Side-chain replacements in a minibinder against a DUF1722 protein

A protein surface that mixes nonpolar side chains with polar and charged ones poses a double problem: a binder must cover the former without depriving the latter of water or hydrogen-bond partners. The largely helical site examined here, on a DUF1722 domain-containing protein from Bacilli, was such a surface. All structures and effects on binding came from computation rather than measurement.

Target sequence: MKISHLTQTHWASYKYLVMAHSQVEYNYIRKLFKGNEWSPLKETSYQAALTRALNTPPTIGSLTNAYQHIWGYFKHVATSSEKALFQDYLGHLTLTEDLVRPFLSQLTITYQVPYLLKTKLLFD

Starting 80-residue minibinder: MAIKYTEDGVTVFIFETPEGTYNILAKVRNPDNLPPEELVKKAKKVIRKALGKVKLSPPKPGENSKGDHLYVAIKGVKIQ

Modelled complex:
Amino acid sequence: MKISHLTQTHWASYKYLVMAHSQVEYNYIRKLFKGNEWSPLKETSYQAALTRALNTPPTIGSLTNAYQHIWGYFKHVATSSEKALFQDYLGHLTLTEDLVRPFLSQLTITYQVPYLLKTKLLFD
Amino acid sequence: MAIKYTEDGVTVFIFETPEGTYNILAKVRNPDNLPPEELVKKAKKVIRKALGKVKLSPPKPGENSKGDHLYVAIKGVKIQ
Repeated sequence: MKISHLTQTHWASYKYLVMAHSQVEYNYIRKLFKGNEWSPLKETSYQAALTRALNTPPTIGSLTNAYQHIWGYFKHVATSSEKALFQDYLGHLTLTEDLVRPFLSQLTITYQVPYLLKTKLLFD
Repeated sequence: MAIKYTEDGVTVFIFETPEGTYNILAKVRNPDNLPPEELVKKAKKVIRKALGKVKLSPPKPGENSKGDHLYVAIKGVKIQ
């Protein structure tokens, strides 16, 4: 059975949130979506992987990785000032002080990036 | 430099640019399911409390996947 648009859209919205929590579960889910085939077993595995990821505390490394992937949407449109601010906020990222997330949310709305406007990492 | 300010269910992040202007993200709680226009007014009120006398360009609303928040972005704010 082919992967439905609903299932693809659901994953698209969780992709960066999962990446921010767990690279392991991110890689596992990507593997489930390969080959454009879906099944009740894959659906069960997908939901379990989402749950495991969201129950995994993020690290500075996993957050940085997710934020740098999101930054890819801006690197060709962002001003030099915005690039400097991104690097500064990323360099000061801690698990209790995260200016990167609200900064990327602000940029997403400013530049109206359709894919990112629906991403749960930035707009929960 | 960035400032975080919270009042009346509105959290405002204020990002000072090297040009001396401010870019703003407001996250506005909406437990009563009010229309976006009311939430934008609320956000502007809290922004003015945080920054004082400013001229605000028209904000752009964002999305909230649960529908219980409105995200508002304003760019290039100058203090009067």

Initially, binder F13, F15 and L25 gathered around target P102, while binder A73 lay against target Q106 and I109, and binder Y71 against target F123. Each mutant was compared with the parent, the best design up to that point.

For the M1->E mutant, predicted affinity stayed level with the parent's. The loop methionine had only grazed target Y89, and the glutamate sat near the like charge of target D88. Any repulsion may have been offset by new packing of binder N64 on target I109 and binder K66 on target F123. The parent was retained.

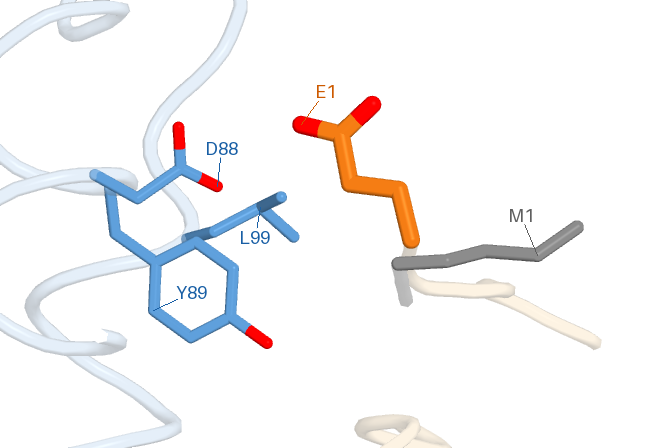
Binder M1->E near target D88, Y89 and L99, with the old side chain gray, the new one orange and target residues blue. Dashes in these pictures mark polar contacts in a single prediction; the text counts only contacts that most of the models share.

The predicted consequence of G62->V was greatly strengthened binding. The glycine, in strand 5, had scarcely reached target I109, whereas valine packed against both I109 and F123. Covering these nonpolar side chains probably outweighed the loss of a hydrogen bond from binder K60 to the target T110 backbone. This mutant became the parent.

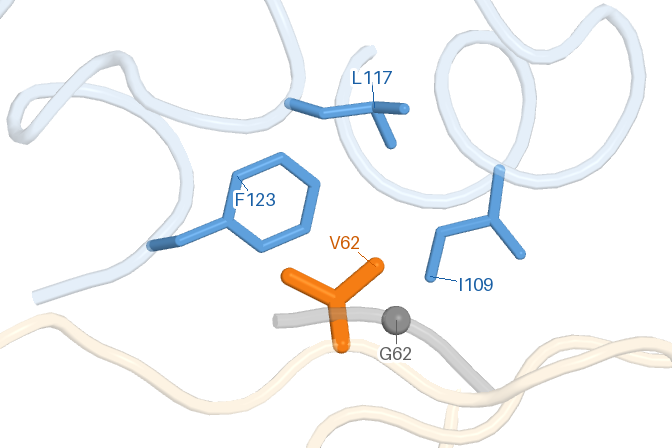
Binder G62->V with target I109, L117 and F123.

With N23->L in place, the parent was outperformed in modelled binding. This strand 3 residue exchanged contact with target Q106 for packing on F103, whose aromatic ring plausibly suited leucine better than a polar amide. Binder I24 gained a backbone hydrogen bond to target Q106, and binder K60 regained its bond. Meanwhile, binder V62 shifted from target F123 to L117, and binder K75 lost its salt bridge to target E82. L23 was carried forward alongside V62.

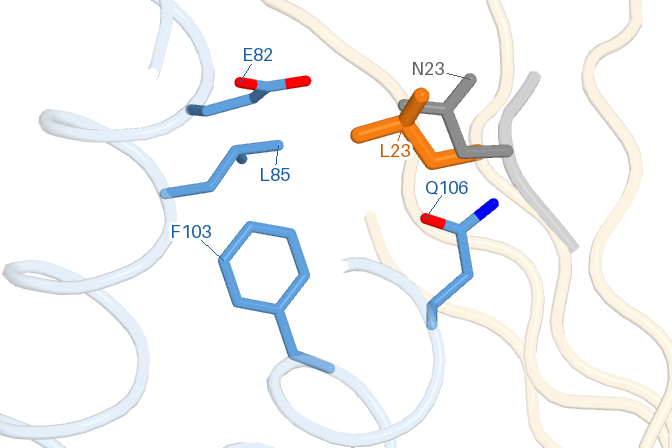
Binder N23->L among target E82, L85, F103 and Q106.

Computed affinity held steady for the F13->W mutant. Either ring, projecting from strand 2, rested on target P102, so the larger indole found no additional partner, and binder F15 lost touch with target L99. F13 was kept.

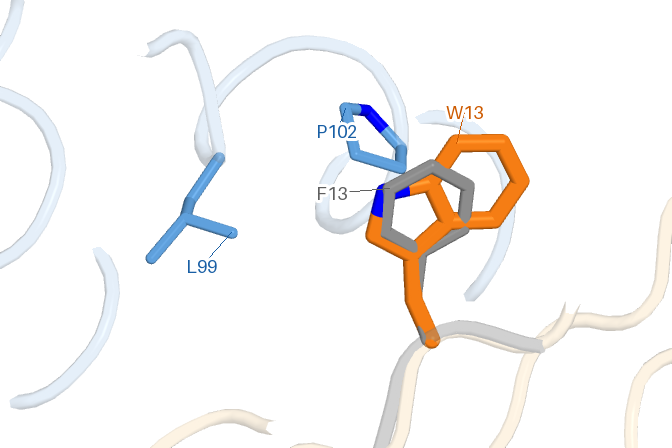
Binder F13->W beside target L99 and P102.

The expected result of L23->Y was preserved binding. Tyrosine gave up leucine's contact with target F103 but lay against E82, Q106 and L107 and hydrogen-bonded to E82. The two arrangements appeared to be of similar value, and leucine remained.

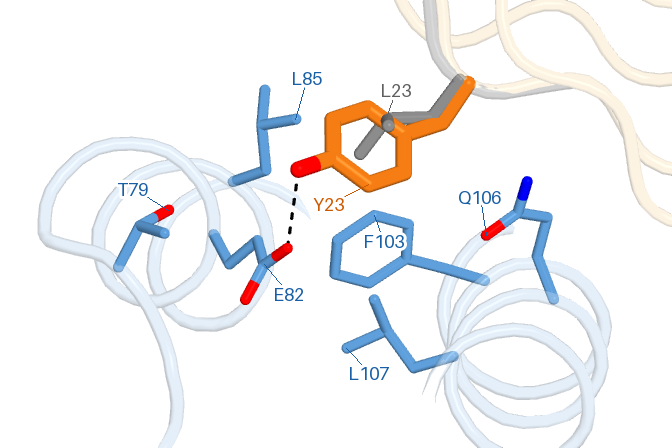
Binder L23->Y with target E82, F103, Q106 and L107.

When F15->H was introduced, the parent was predicted to be by far the better binder. From strand 2, phenylalanine had touched target Y89, L99, P102 and F103. Histidine kept only Y89 and F103, adding a hydrogen bond to Y89, while binder P18, K60 and A73 also lost contacts. The new bond probably could not repay the cost of placing a polar ring in a hydrophobic patch. The replacement was discarded.

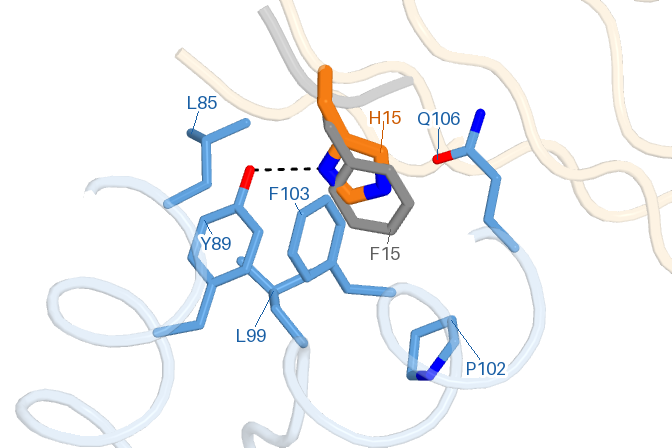
Binder F15->H among target Y89, L99, P102 and F103.

For the E63->P mutant, modelled affinity was about the same as the parent's. Although adjacent to binder V62 in strand 5, this position made no persistent target contact as either residue, which may explain the indifference. The parent stood.

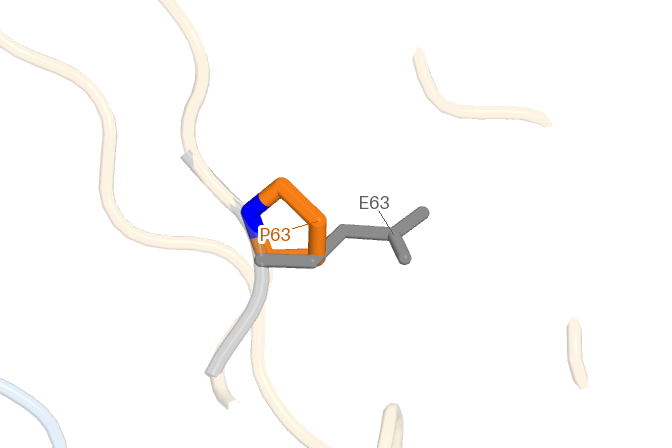
Binder E63->P, with no target residue near enough to be drawn.

T17->L left predicted binding essentially intact. Both side chains, in strand 2, merely brushed target S81 and L85. Contacts elsewhere seemed to balance: binder F15 and L23 reached target Q106, for example, while binder V62 left target L117. T17 was kept.

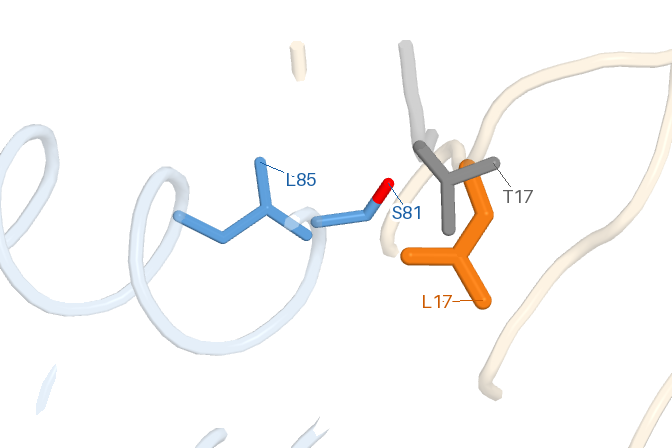
Binder T17->L near target S81 and L85.

With K75->T, the mutant was expected to match the parent. The strand 6 lysine, no longer paired with target E82, only skimmed T110, and threonine only skimmed target Q106. There was apparently little to lose, and the parent was unchanged.

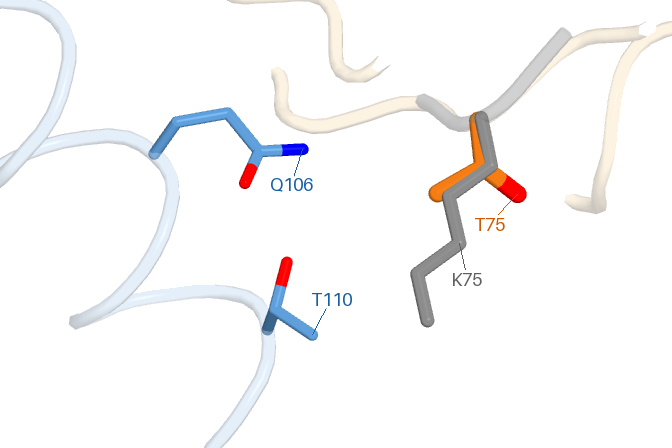
Binder K75->T beside target Q106 and T110.

Predicted affinity stayed level for the P18->A mutant. Alanine lost the loop proline's packing on target S81, and binder E19 lost its hydrogen bond to that serine. The backbone of binder T17 bonded to it instead, perhaps compensating. P18 remained.

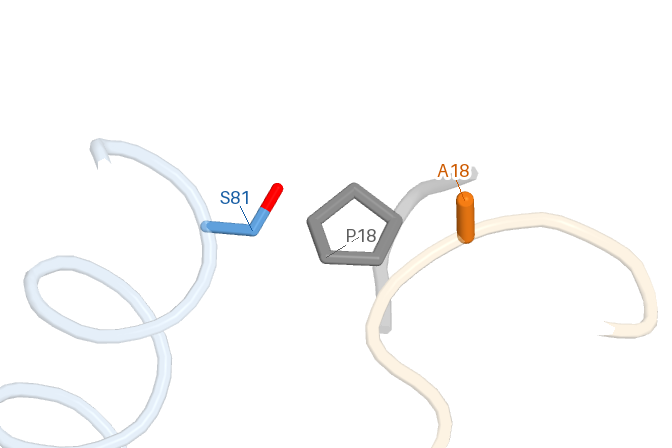
Binder P18->A near target S81.

The computed consequence of I24->V was preserved binding. This strand 3 residue hydrogen-bonded to target Q106 through its backbone, which valine, another beta-branched residue suited to strands, also did. The replacement was not carried forward.

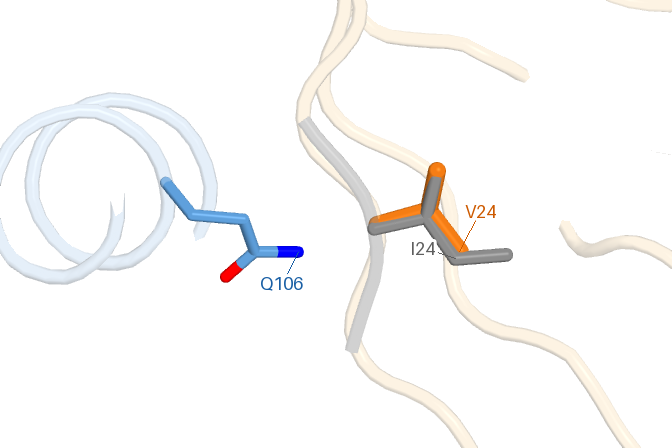
Binder I24->V with target Q106.

After F13->V, the parent was matched in modelled binding. Valine still packed against target P102, although binder A2 lost contact with target Y89. Taken with the tryptophan mutant, this suggested that nonpolar side chains of quite different sizes could serve here. F13 again stayed.

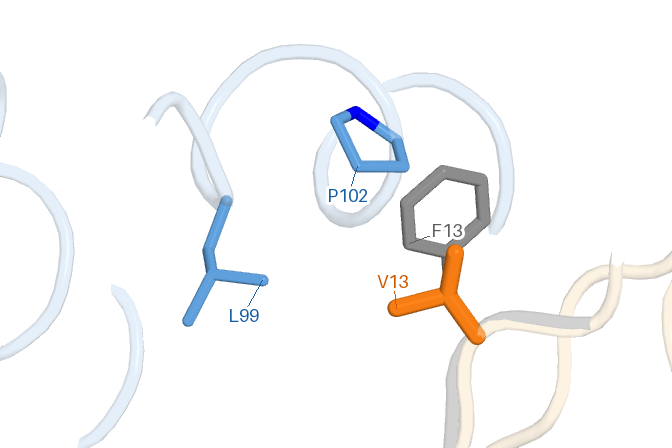
Binder F13->V beside target L99 and P102.

For the K75->R mutant, expected affinity neither rose nor fell appreciably. Arginine formed a salt bridge with target E82, where lysine had only glanced off T110. Such ion pairs often return little more than the cost of taking their charges out of water, which may have applied here. The parent was retained.

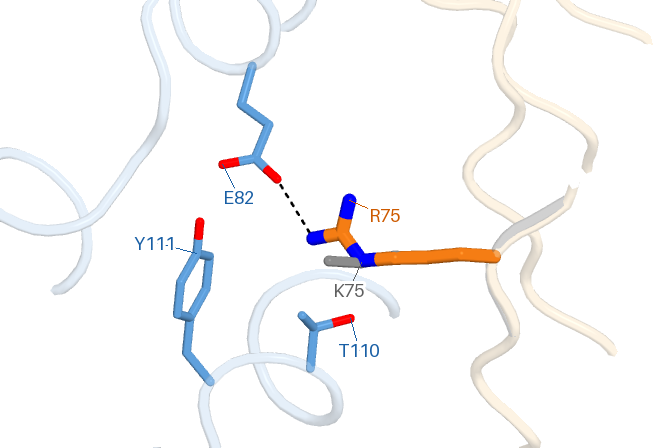
Binder K75->R with target E82, T110 and Y111.

The predicted result of I24->Y was weakened binding. Tyrosine kept the backbone hydrogen bond to target Q106, but binder I74 lost its own backbone bond to that residue. Binder F15 also moved from target L99 to Q106, a shift tolerated in other mutants. The bulky ring may therefore have disturbed the strands around target Q106 in a way that valine did not. I24 was kept.

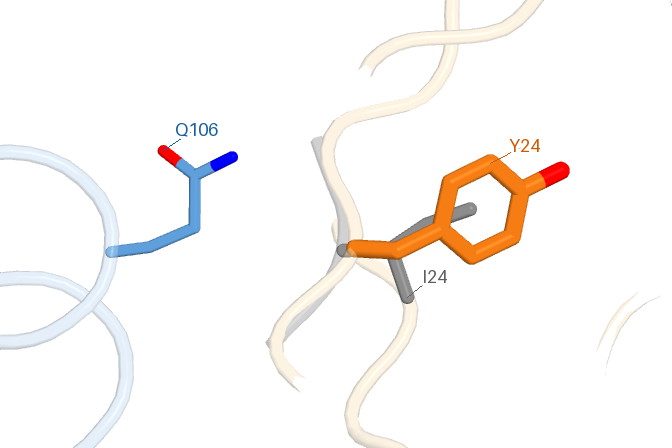
Binder I24->Y with target Q106.

With E19->D in place, mutant and parent were predicted to bind about equally. The shorter loop side chain lost the hydrogen bond to target S81, while binder T17 settled against that serine. The bond again appeared dispensable, and the parent stood.

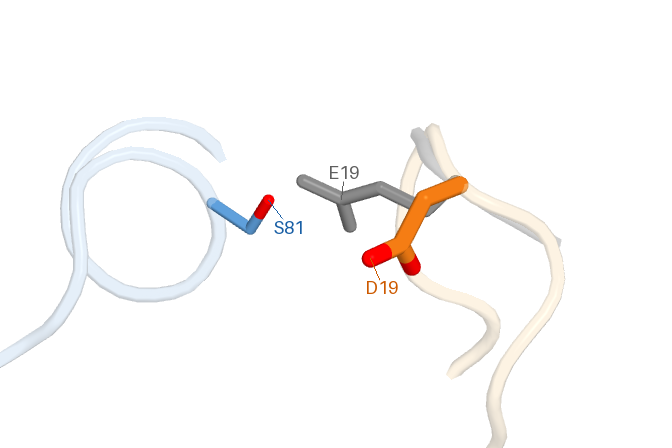
Binder E19->D near target S81.

Modelled affinity held level for the K27->R mutant. The strand 3 lysine had formed a salt bridge with target D124, whereas arginine hydrogen-bonded to its backbone. One polar contact seemingly stood in for the other, and K27 remained.

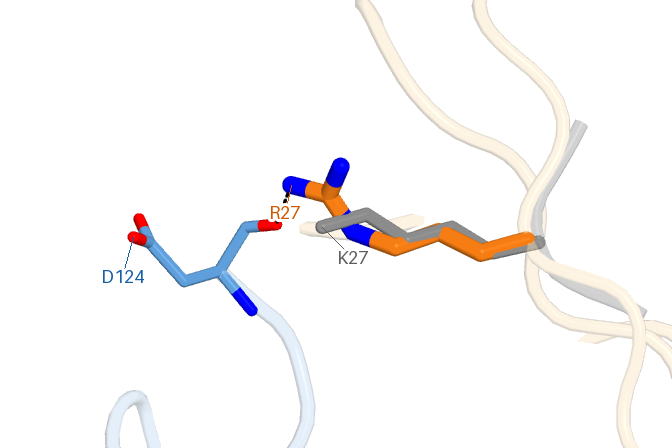
Binder K27->R beside target D124.

The expected consequence of L25->P was severely weakened binding. Proline kept leucine's contacts with target P102 and Q106 but lost S105. The hydrogen bonds from binder I24 to target Q106 and binder K60 to target T110 disappeared, as did the packing of binder V62 on target L117. Lacking an amide hydrogen and constraining the backbone, proline probably distorted strand 3. It was not adopted.

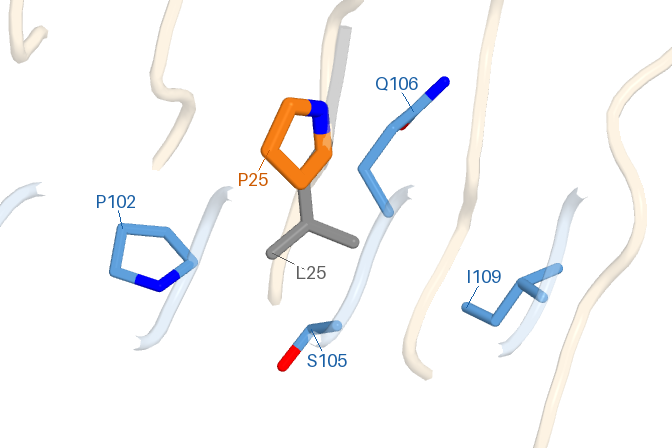
Binder L25->P among target P102, S105, Q106 and I109.

When F15->L was introduced, the mutant equalled the parent in predicted binding. Leucine kept target Y89 and F103 while giving up L99 and P102. Histidine had given up the same partners, so its penalty more likely arose from polarity than from reduced reach. The parent was retained.

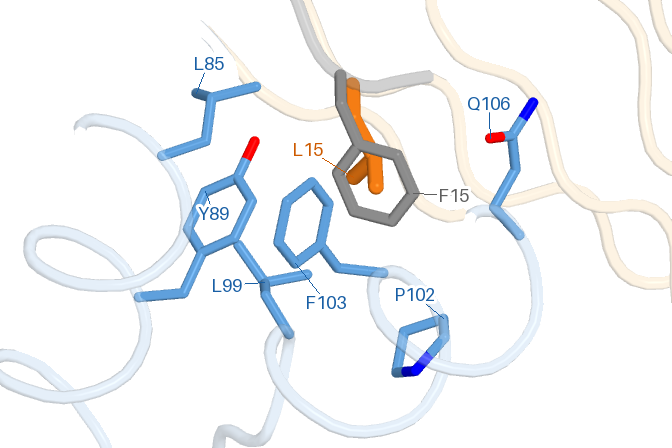
Binder F15->L among target Y89, L99, P102 and F103.

The best design overall carried G62->V and N23->L. It was predicted to bind far better than the starting design, and its interface was modelled with confidence.

Final sequence: MAIKYTEDGVTVFIFETPEGTYLILAKVRNPDNLPPEELVKKAKKVIRKALGKVKLSPPKPVENSKGDHLYVAIKGVKIQ

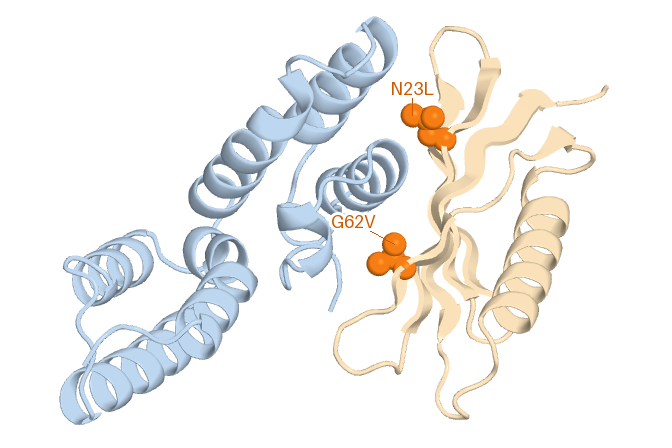
The whole final complex, with the target pale blue, the binder pale orange and the side chains introduced by G62->V and N23->L as orange spheres.

Overall, the predictions favored nonpolar side chains, presented on intact strands, over the target's hydrophobic patches. Valine at binder position 62, against target I109 and L117, gave the largest gain. Binder position 15, facing target Y89 and F103, called for a hydrophobic residue such as phenylalanine or leucine, and position 23 did better with leucine or tyrosine than with asparagine. Binder L25 covered target P102, S105 and Q106, with the backbones of binder I24 and I74 hydrogen-bonding to that glutamine.

Binder position 13 accepted small and large nonpolar residues, and the replacements tried at positions 1, 17, 18, 19, 27, 63 and 75 made little predicted difference, even when a salt bridge was added. The predictions argued against polar histidine at binder position 15, bulky tyrosine in place of isoleucine or valine at 24, and proline within the strand at 25.